An arginine in a loop of UPF0235 protein E7047_05425, from a Lentisphaerota bacterium, meets both the framework and CDR3 of the nanobody designed against it here. Structures and binding changes alike come from a model's predictions for each variant, and none is measured.

Target: MEPVPDGAVTSQGNDTCLISCLATPRASRNALCNWHDGRLKVALAAPPVDGEANKVLVKFMAGVLNVNKSSVEVVNGLTGRRKVVAVKGLSVQEVKDMLTGALQKS

Starting nanobody: DVQLQESGGGSVQAGGSLTLSCTASGLVSNIYIAGWYRQAPGKERELIATIDDDGRTDYKDSVQGRFIITRDNTGDNTKSTVTLQMNRLKPEDTAVYYCNTLDEDYEKDTWGQGTRVTVSS

Numbering is sequential along each chain. The arginine is target R26, contacted at the start by binder Y37, L47, N100, L102 and D109. The binder's CDR2 faces target S28, C33, N34, H36 and K41, while all three CDRs reach target R81. Each round tests a replacement in the binder against the baseline, the best design so far.

## Round 1: D52H

Would the D52H variant be preferred over the baseline for engaging the target?

Prediction: No, the baseline binds better. D52 in CDR2 forms a salt bridge with target K41. Histidine lacks the negative charge, a likely cause, though the variant cannot be placed reliably.

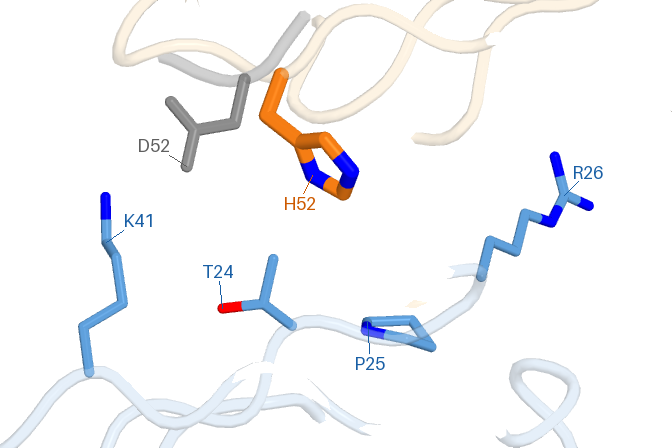
D52H near target R26 and K41, with the old side chain gray, the new one orange and target residues blue. Here and below, any dashes link polar atoms that lie close in one sampled model; the text goes by what most predictions agree on, which may be fewer bonds.

## Round 2: N100E

What happens to binding if we go with N100E?

Prediction: It gets weaker. N100 in CDR3 hydrogen-bonds to target R26. Glutamate could in principle pair with arginine, but no dependable binding geometry emerges, so its extra length may fit poorly.

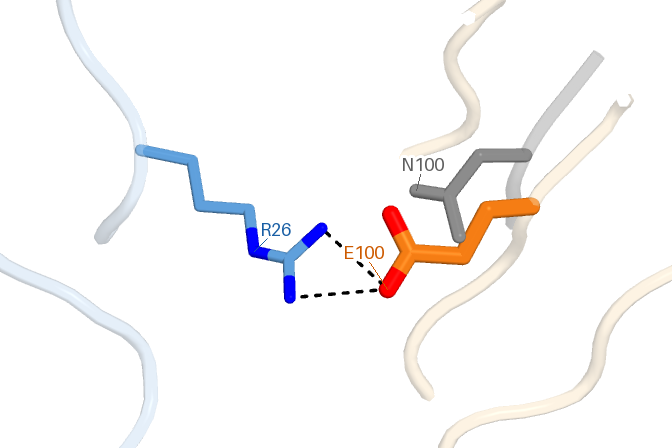
N100E beside target R26.

## Round 3: N100W

Is binding lost with N100W?

Prediction: Yes, binding declines. A bulky ring replaces the amide that bonds to target R26, and the binder's placement becomes uncertain. Together with glutamate, this suggests limited room at position 100.

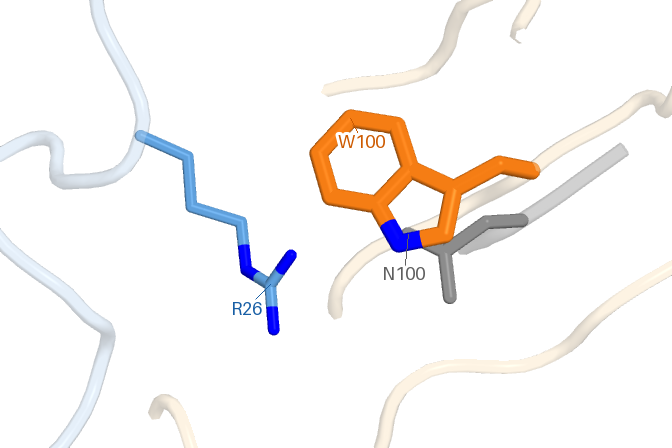
N100W beside target R26.

## Round 4: D109R

Is complex formation favoured or disfavoured by D109R?

Prediction: Disfavoured. D109 in CDR3 makes a salt bridge with target R26. The variant's contacts are uncertain, but reversing the charge probably turns attraction into repulsion.

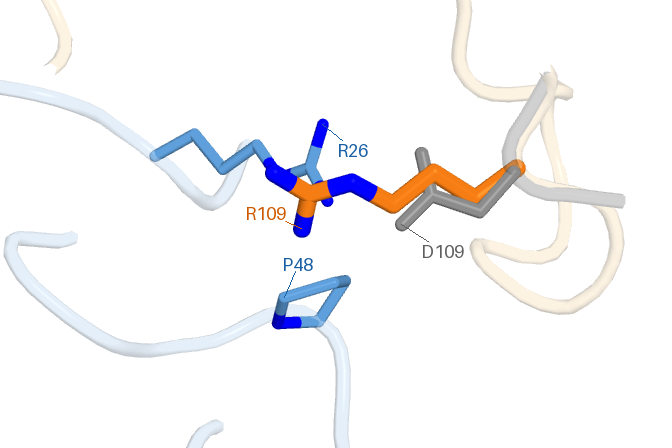
D109R laid onto the baseline's pose, near target R26 and P48.

## Round 5: D54Q

Does binding get worse or better with D54Q?

Prediction: Worse, most likely. D54 in CDR2 hydrogen-bonds to target N34 and H36, rests against that histidine and pairs with target K41. Glutamine, longer and neutral, probably cannot do all this, and it yields no trustworthy complex.

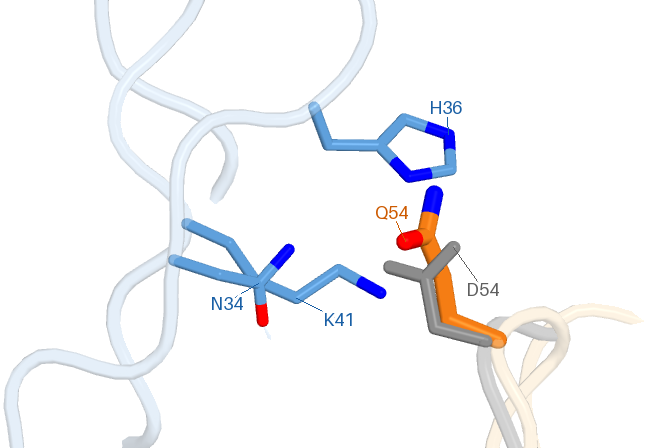
D54Q laid onto the baseline's pose, near target N34, H36 and K41.

## Round 6: D54P

Would D54P be preferred over the baseline?

Prediction: No, the baseline binds better. Proline's side chain offers neither hydrogen bonds to target N34 and H36 nor a charge for target K41. It may also distort CDR2, though the structure is too uncertain to tell.

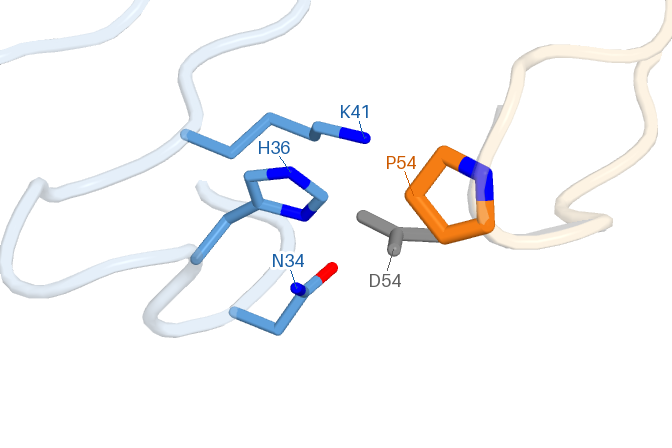
D54P laid onto the baseline's pose, near target N34, H36 and K41.

## Round 7: D53L

What happens to binding with D53L?

Prediction: It weakens. D53 in CDR2 forms salt bridges with target K41 and R81. Leucine leaves the docking in doubt, plausibly because a hydrocarbon side chain cannot satisfy these positive charges.

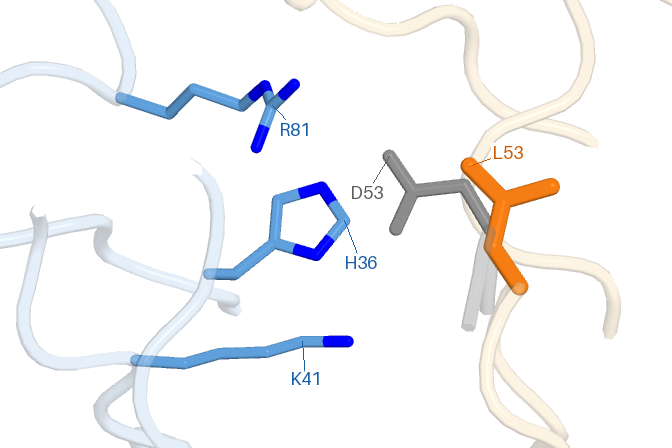
D53L near target H36, K41 and R81.

## Round 8: I33L

Is binding lost with I33L?

Prediction: No, it is gained. I33 in CDR1 only grazes target T24 and P25, whereas leucine lies against target R26. Moving the side chain's branch one carbon outward seems to bring it within reach of the arginine. I33L joins the baseline.

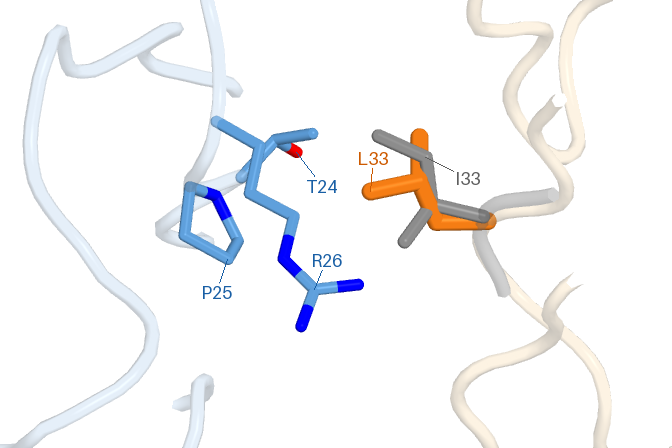
I33L beside target T24, P25 and R26.

## Round 9: E104D

Is complex formation favoured or disfavoured by E104D?

Prediction: Disfavoured. In the new baseline, E104 in CDR3 makes a salt bridge with target R82. Aspartate pairs with both target R81 and R82, and binder E107 no longer sits near the like-charged target D50. These changes look helpful, so the contacts do not explain the result.

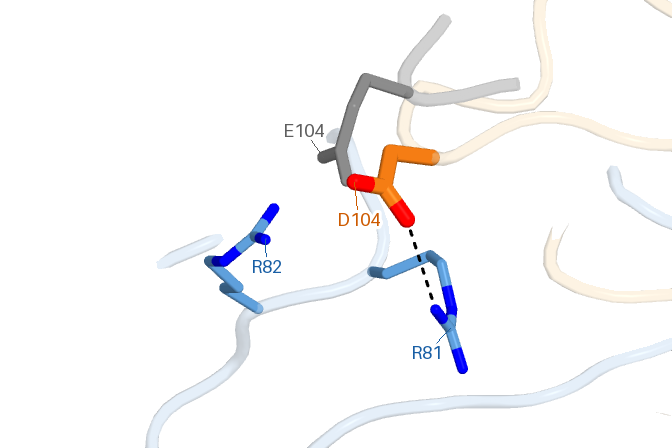
E104D beside target R81 and R82.

## Round 10: D58V

Can you tell whether binding gets worse or better with D58V?

Prediction: Much worse, most likely. D58 in CDR2 nestles against target A27 and S28, hydrogen-bonding to the serine's backbone and side chain. Valine cannot accept those bonds, which may be why it finds no convincing fit.

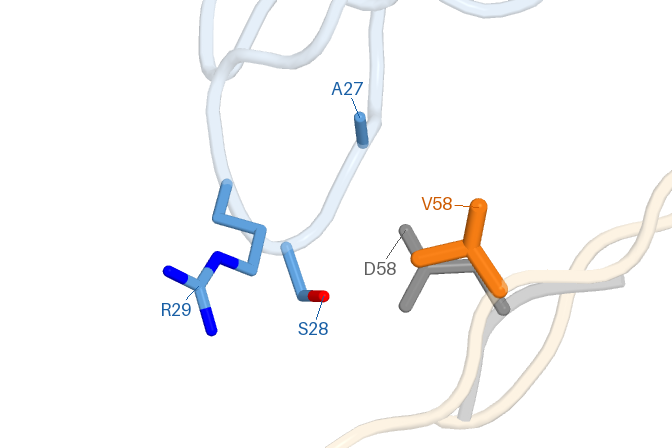
D58V near target A27, S28 and R29.

## Round 11: L102W

Would L102W engage the target better than the baseline does?

Prediction: No, the baseline binds far better. L102 in CDR3 sits against target R26 and P48. Tryptophan is probably too large for that space, although there is no reliable structure to confirm a clash.

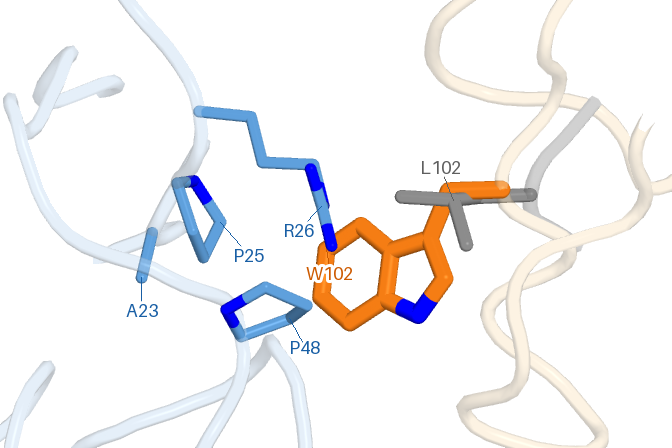
L102W near target P25, R26 and P48.

## Round 12: D58Q

What happens to binding if we choose D58Q?

Prediction: It gets much weaker. Glutamine can form hydrogen bonds, but it is uncharged and longer than the aspartate that holds target S28. The complex becomes ill-defined, suggesting that polarity alone is insufficient.

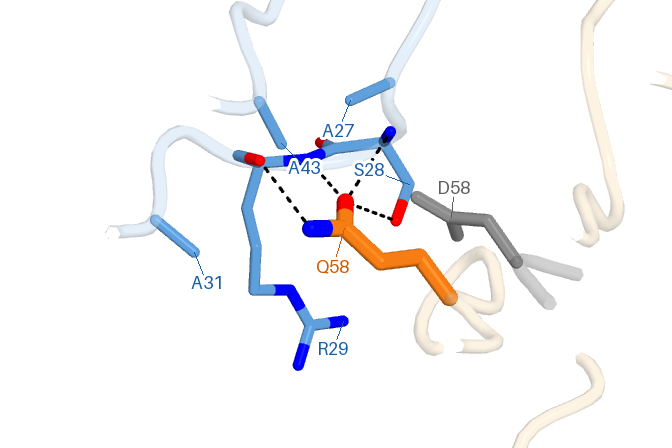
D58Q near target A27, S28 and R29.

## Round 13: D58S

Is binding lost with D58S?

Prediction: Yes, it declines sharply. The new serine only brushes target S28, losing the hydrogen bonds to it and the contact with target A27. It appears too short, and it also lacks the charge.

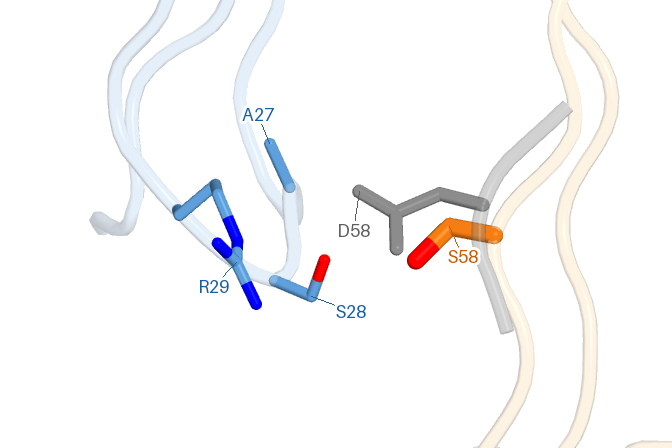
D58S near target A27, S28 and R29.

## Round 14: D58N

Does D58N favour or disfavour complex formation?

Prediction: It strongly disfavours it. Asparagine nearly matches aspartate in shape, yet gives no settled arrangement on the target. Taken together, the replacements here suggest that target S28 needs a charged hydrogen-bond acceptor.

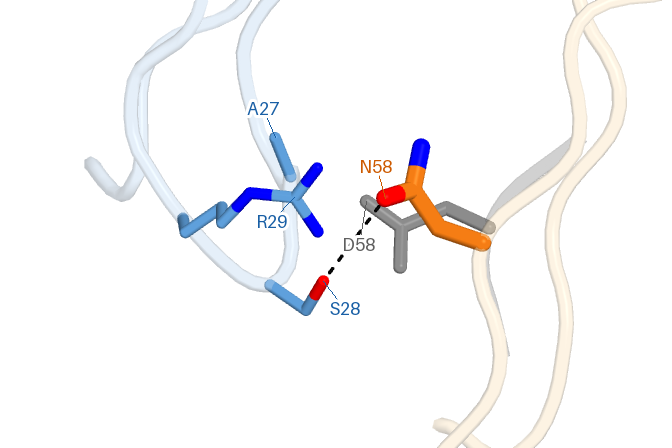
D58N near target A27, S28 and R29.

## Round 15: D53L

With I33L now in the baseline, does D53L make binding worse or better?

Prediction: Worse, most likely. The salt bridges to target K41 and R81 give way to a glancing touch on the arginine. Binder D54 also loses its hydrogen bond to target N34, as does binder R56 to the backbone of target C33. D53 may therefore help position its CDR2 neighbours.

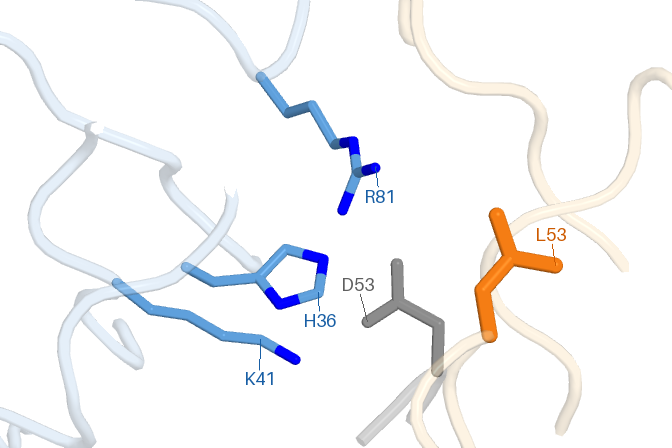
D53L near target H36, K41 and R81.

## Round 16: Y106W

Would the Y106W variant be preferred over the baseline?

Prediction: Yes, it binds better. Y106 in CDR3 lies against target P25, P48, G80 and R81. Tryptophan keeps these contacts and adds target A23, V49, A53 and K83, so its larger ring apparently fills the space more fully.

Elsewhere, binder L33 gains contact with target P25, the backbones of binder E104 and target R81 form a hydrogen bond, and binder E107 is no longer close to the like charge of target D50. Y106W is carried forward.

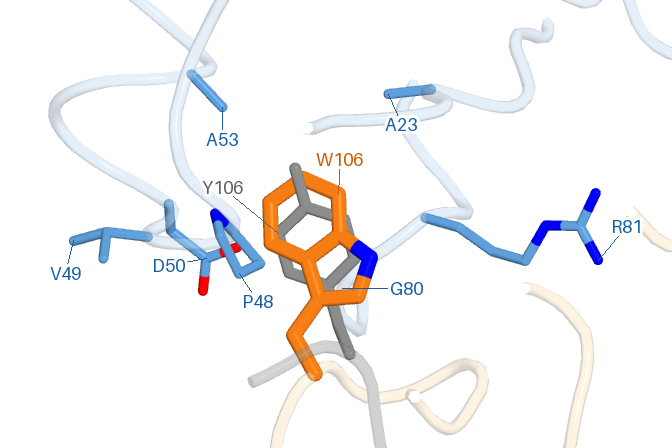
Y106W among target A23, P48, V49, A53, G80 and R81.

## Round 17: L102D

What happens to binding if we go with L102D?

Prediction: It improves. In this baseline, L102 rests only on target P48. Aspartate keeps that contact and adds a salt bridge to target R26, while binder L33 gains contact with target T24. These gains seem to outweigh losing binder N100's hydrogen bond to target R26 and binder D58's contact with target A27. L102D joins the baseline.

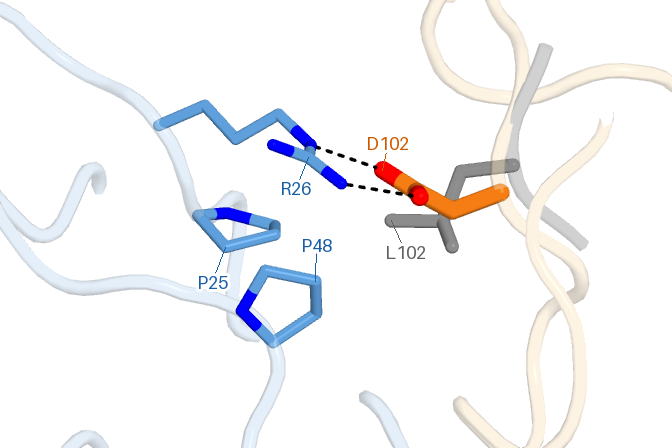
L102D near target P25, R26 and P48.

## Round 18: E104D

Is binding lost with E104D on this baseline?

Prediction: Yes, it declines. Aspartate retains the salt bridge to target R82 but gives up the packing and backbone hydrogen bond with target R81. Binder D53 loses its salt bridge to target R81, and binder L33 its packing against target T24 and P25.

New contacts, from binder Y32 to target T24 and binder D102 to target R26, apparently do not compensate. Both attempts suggest that glutamate's reach matters, though only this one shows a plausible mechanism.

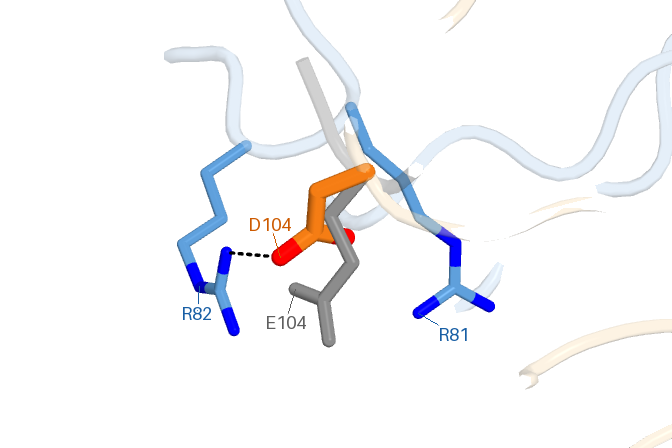
E104D beside target R81 and R82.

## Round 19: Y32Q

Is complex formation favoured or disfavoured by Y32Q?

Prediction: Strongly disfavoured. Y32 in CDR1 leans on target P25 and R81, while glutamine reaches only the arginine. Aromatic rings pack well against proline, and losing that pairing probably explains the drop.

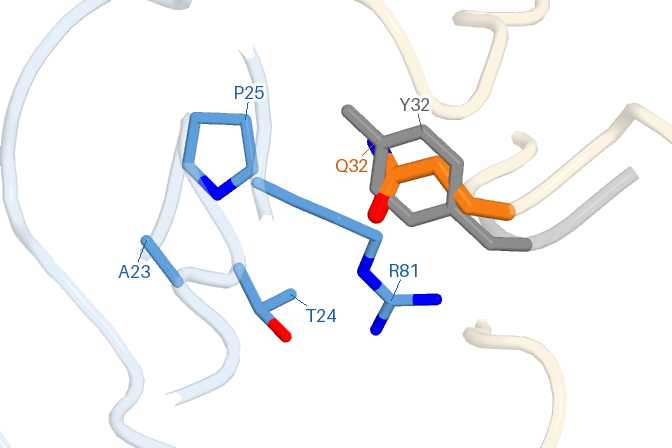
Y32Q near target T24, P25 and R81.

## What the predictions favour

The best design comes from round 17. It carries I33L, Y106W and L102D, and is predicted to bind far better than the start, with a confidently modelled interface.

Final nanobody: DVQLQESGGGSVQAGGSLTLSCTASGLVSNIYLAGWYRQAPGKERELIATIDDDGRTDYKDSVQGRFIITRDNTGDNTKSTVTLQMNRLKPEDTAVYYCNTDDEDWEKDTWGQGTRVTVSS

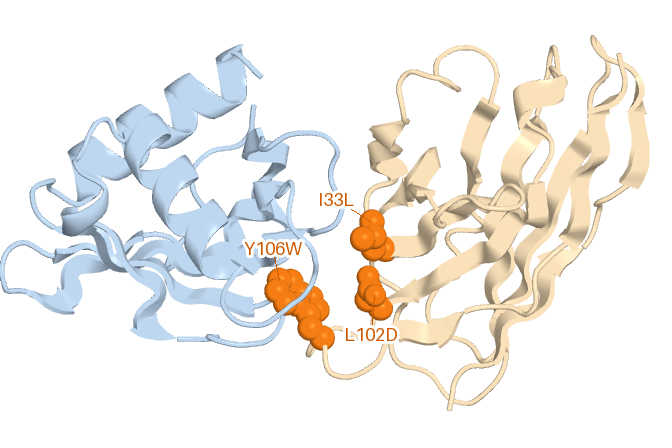
The whole final complex, with the target pale blue, the binder pale orange and side chains that differ from the start as orange spheres.

The predictions favour surrounding target R26 with short acidic side chains at binder positions 102 and 109 and a leucine at 33, supported by framework Y37 and L47, which are not varied here. In CDR2 they favour aspartates at 52, 53 and 54 around target K41, and especially at 58 for target S28. Near target P25 and R81 they favour aromatic rings, tyrosine at binder 32 and tryptophan at 106, with glutamate at 104 reaching target R81 and R82.

They argue against removing those binder acids, shortening E104, giving up the ring at 32, or putting tryptophan at 100 or 102. Charge and bulk both depend on placement: an added acid is predicted to help at 102 but hurt at 100, and of the positions where tryptophan is tried, only 106 benefits.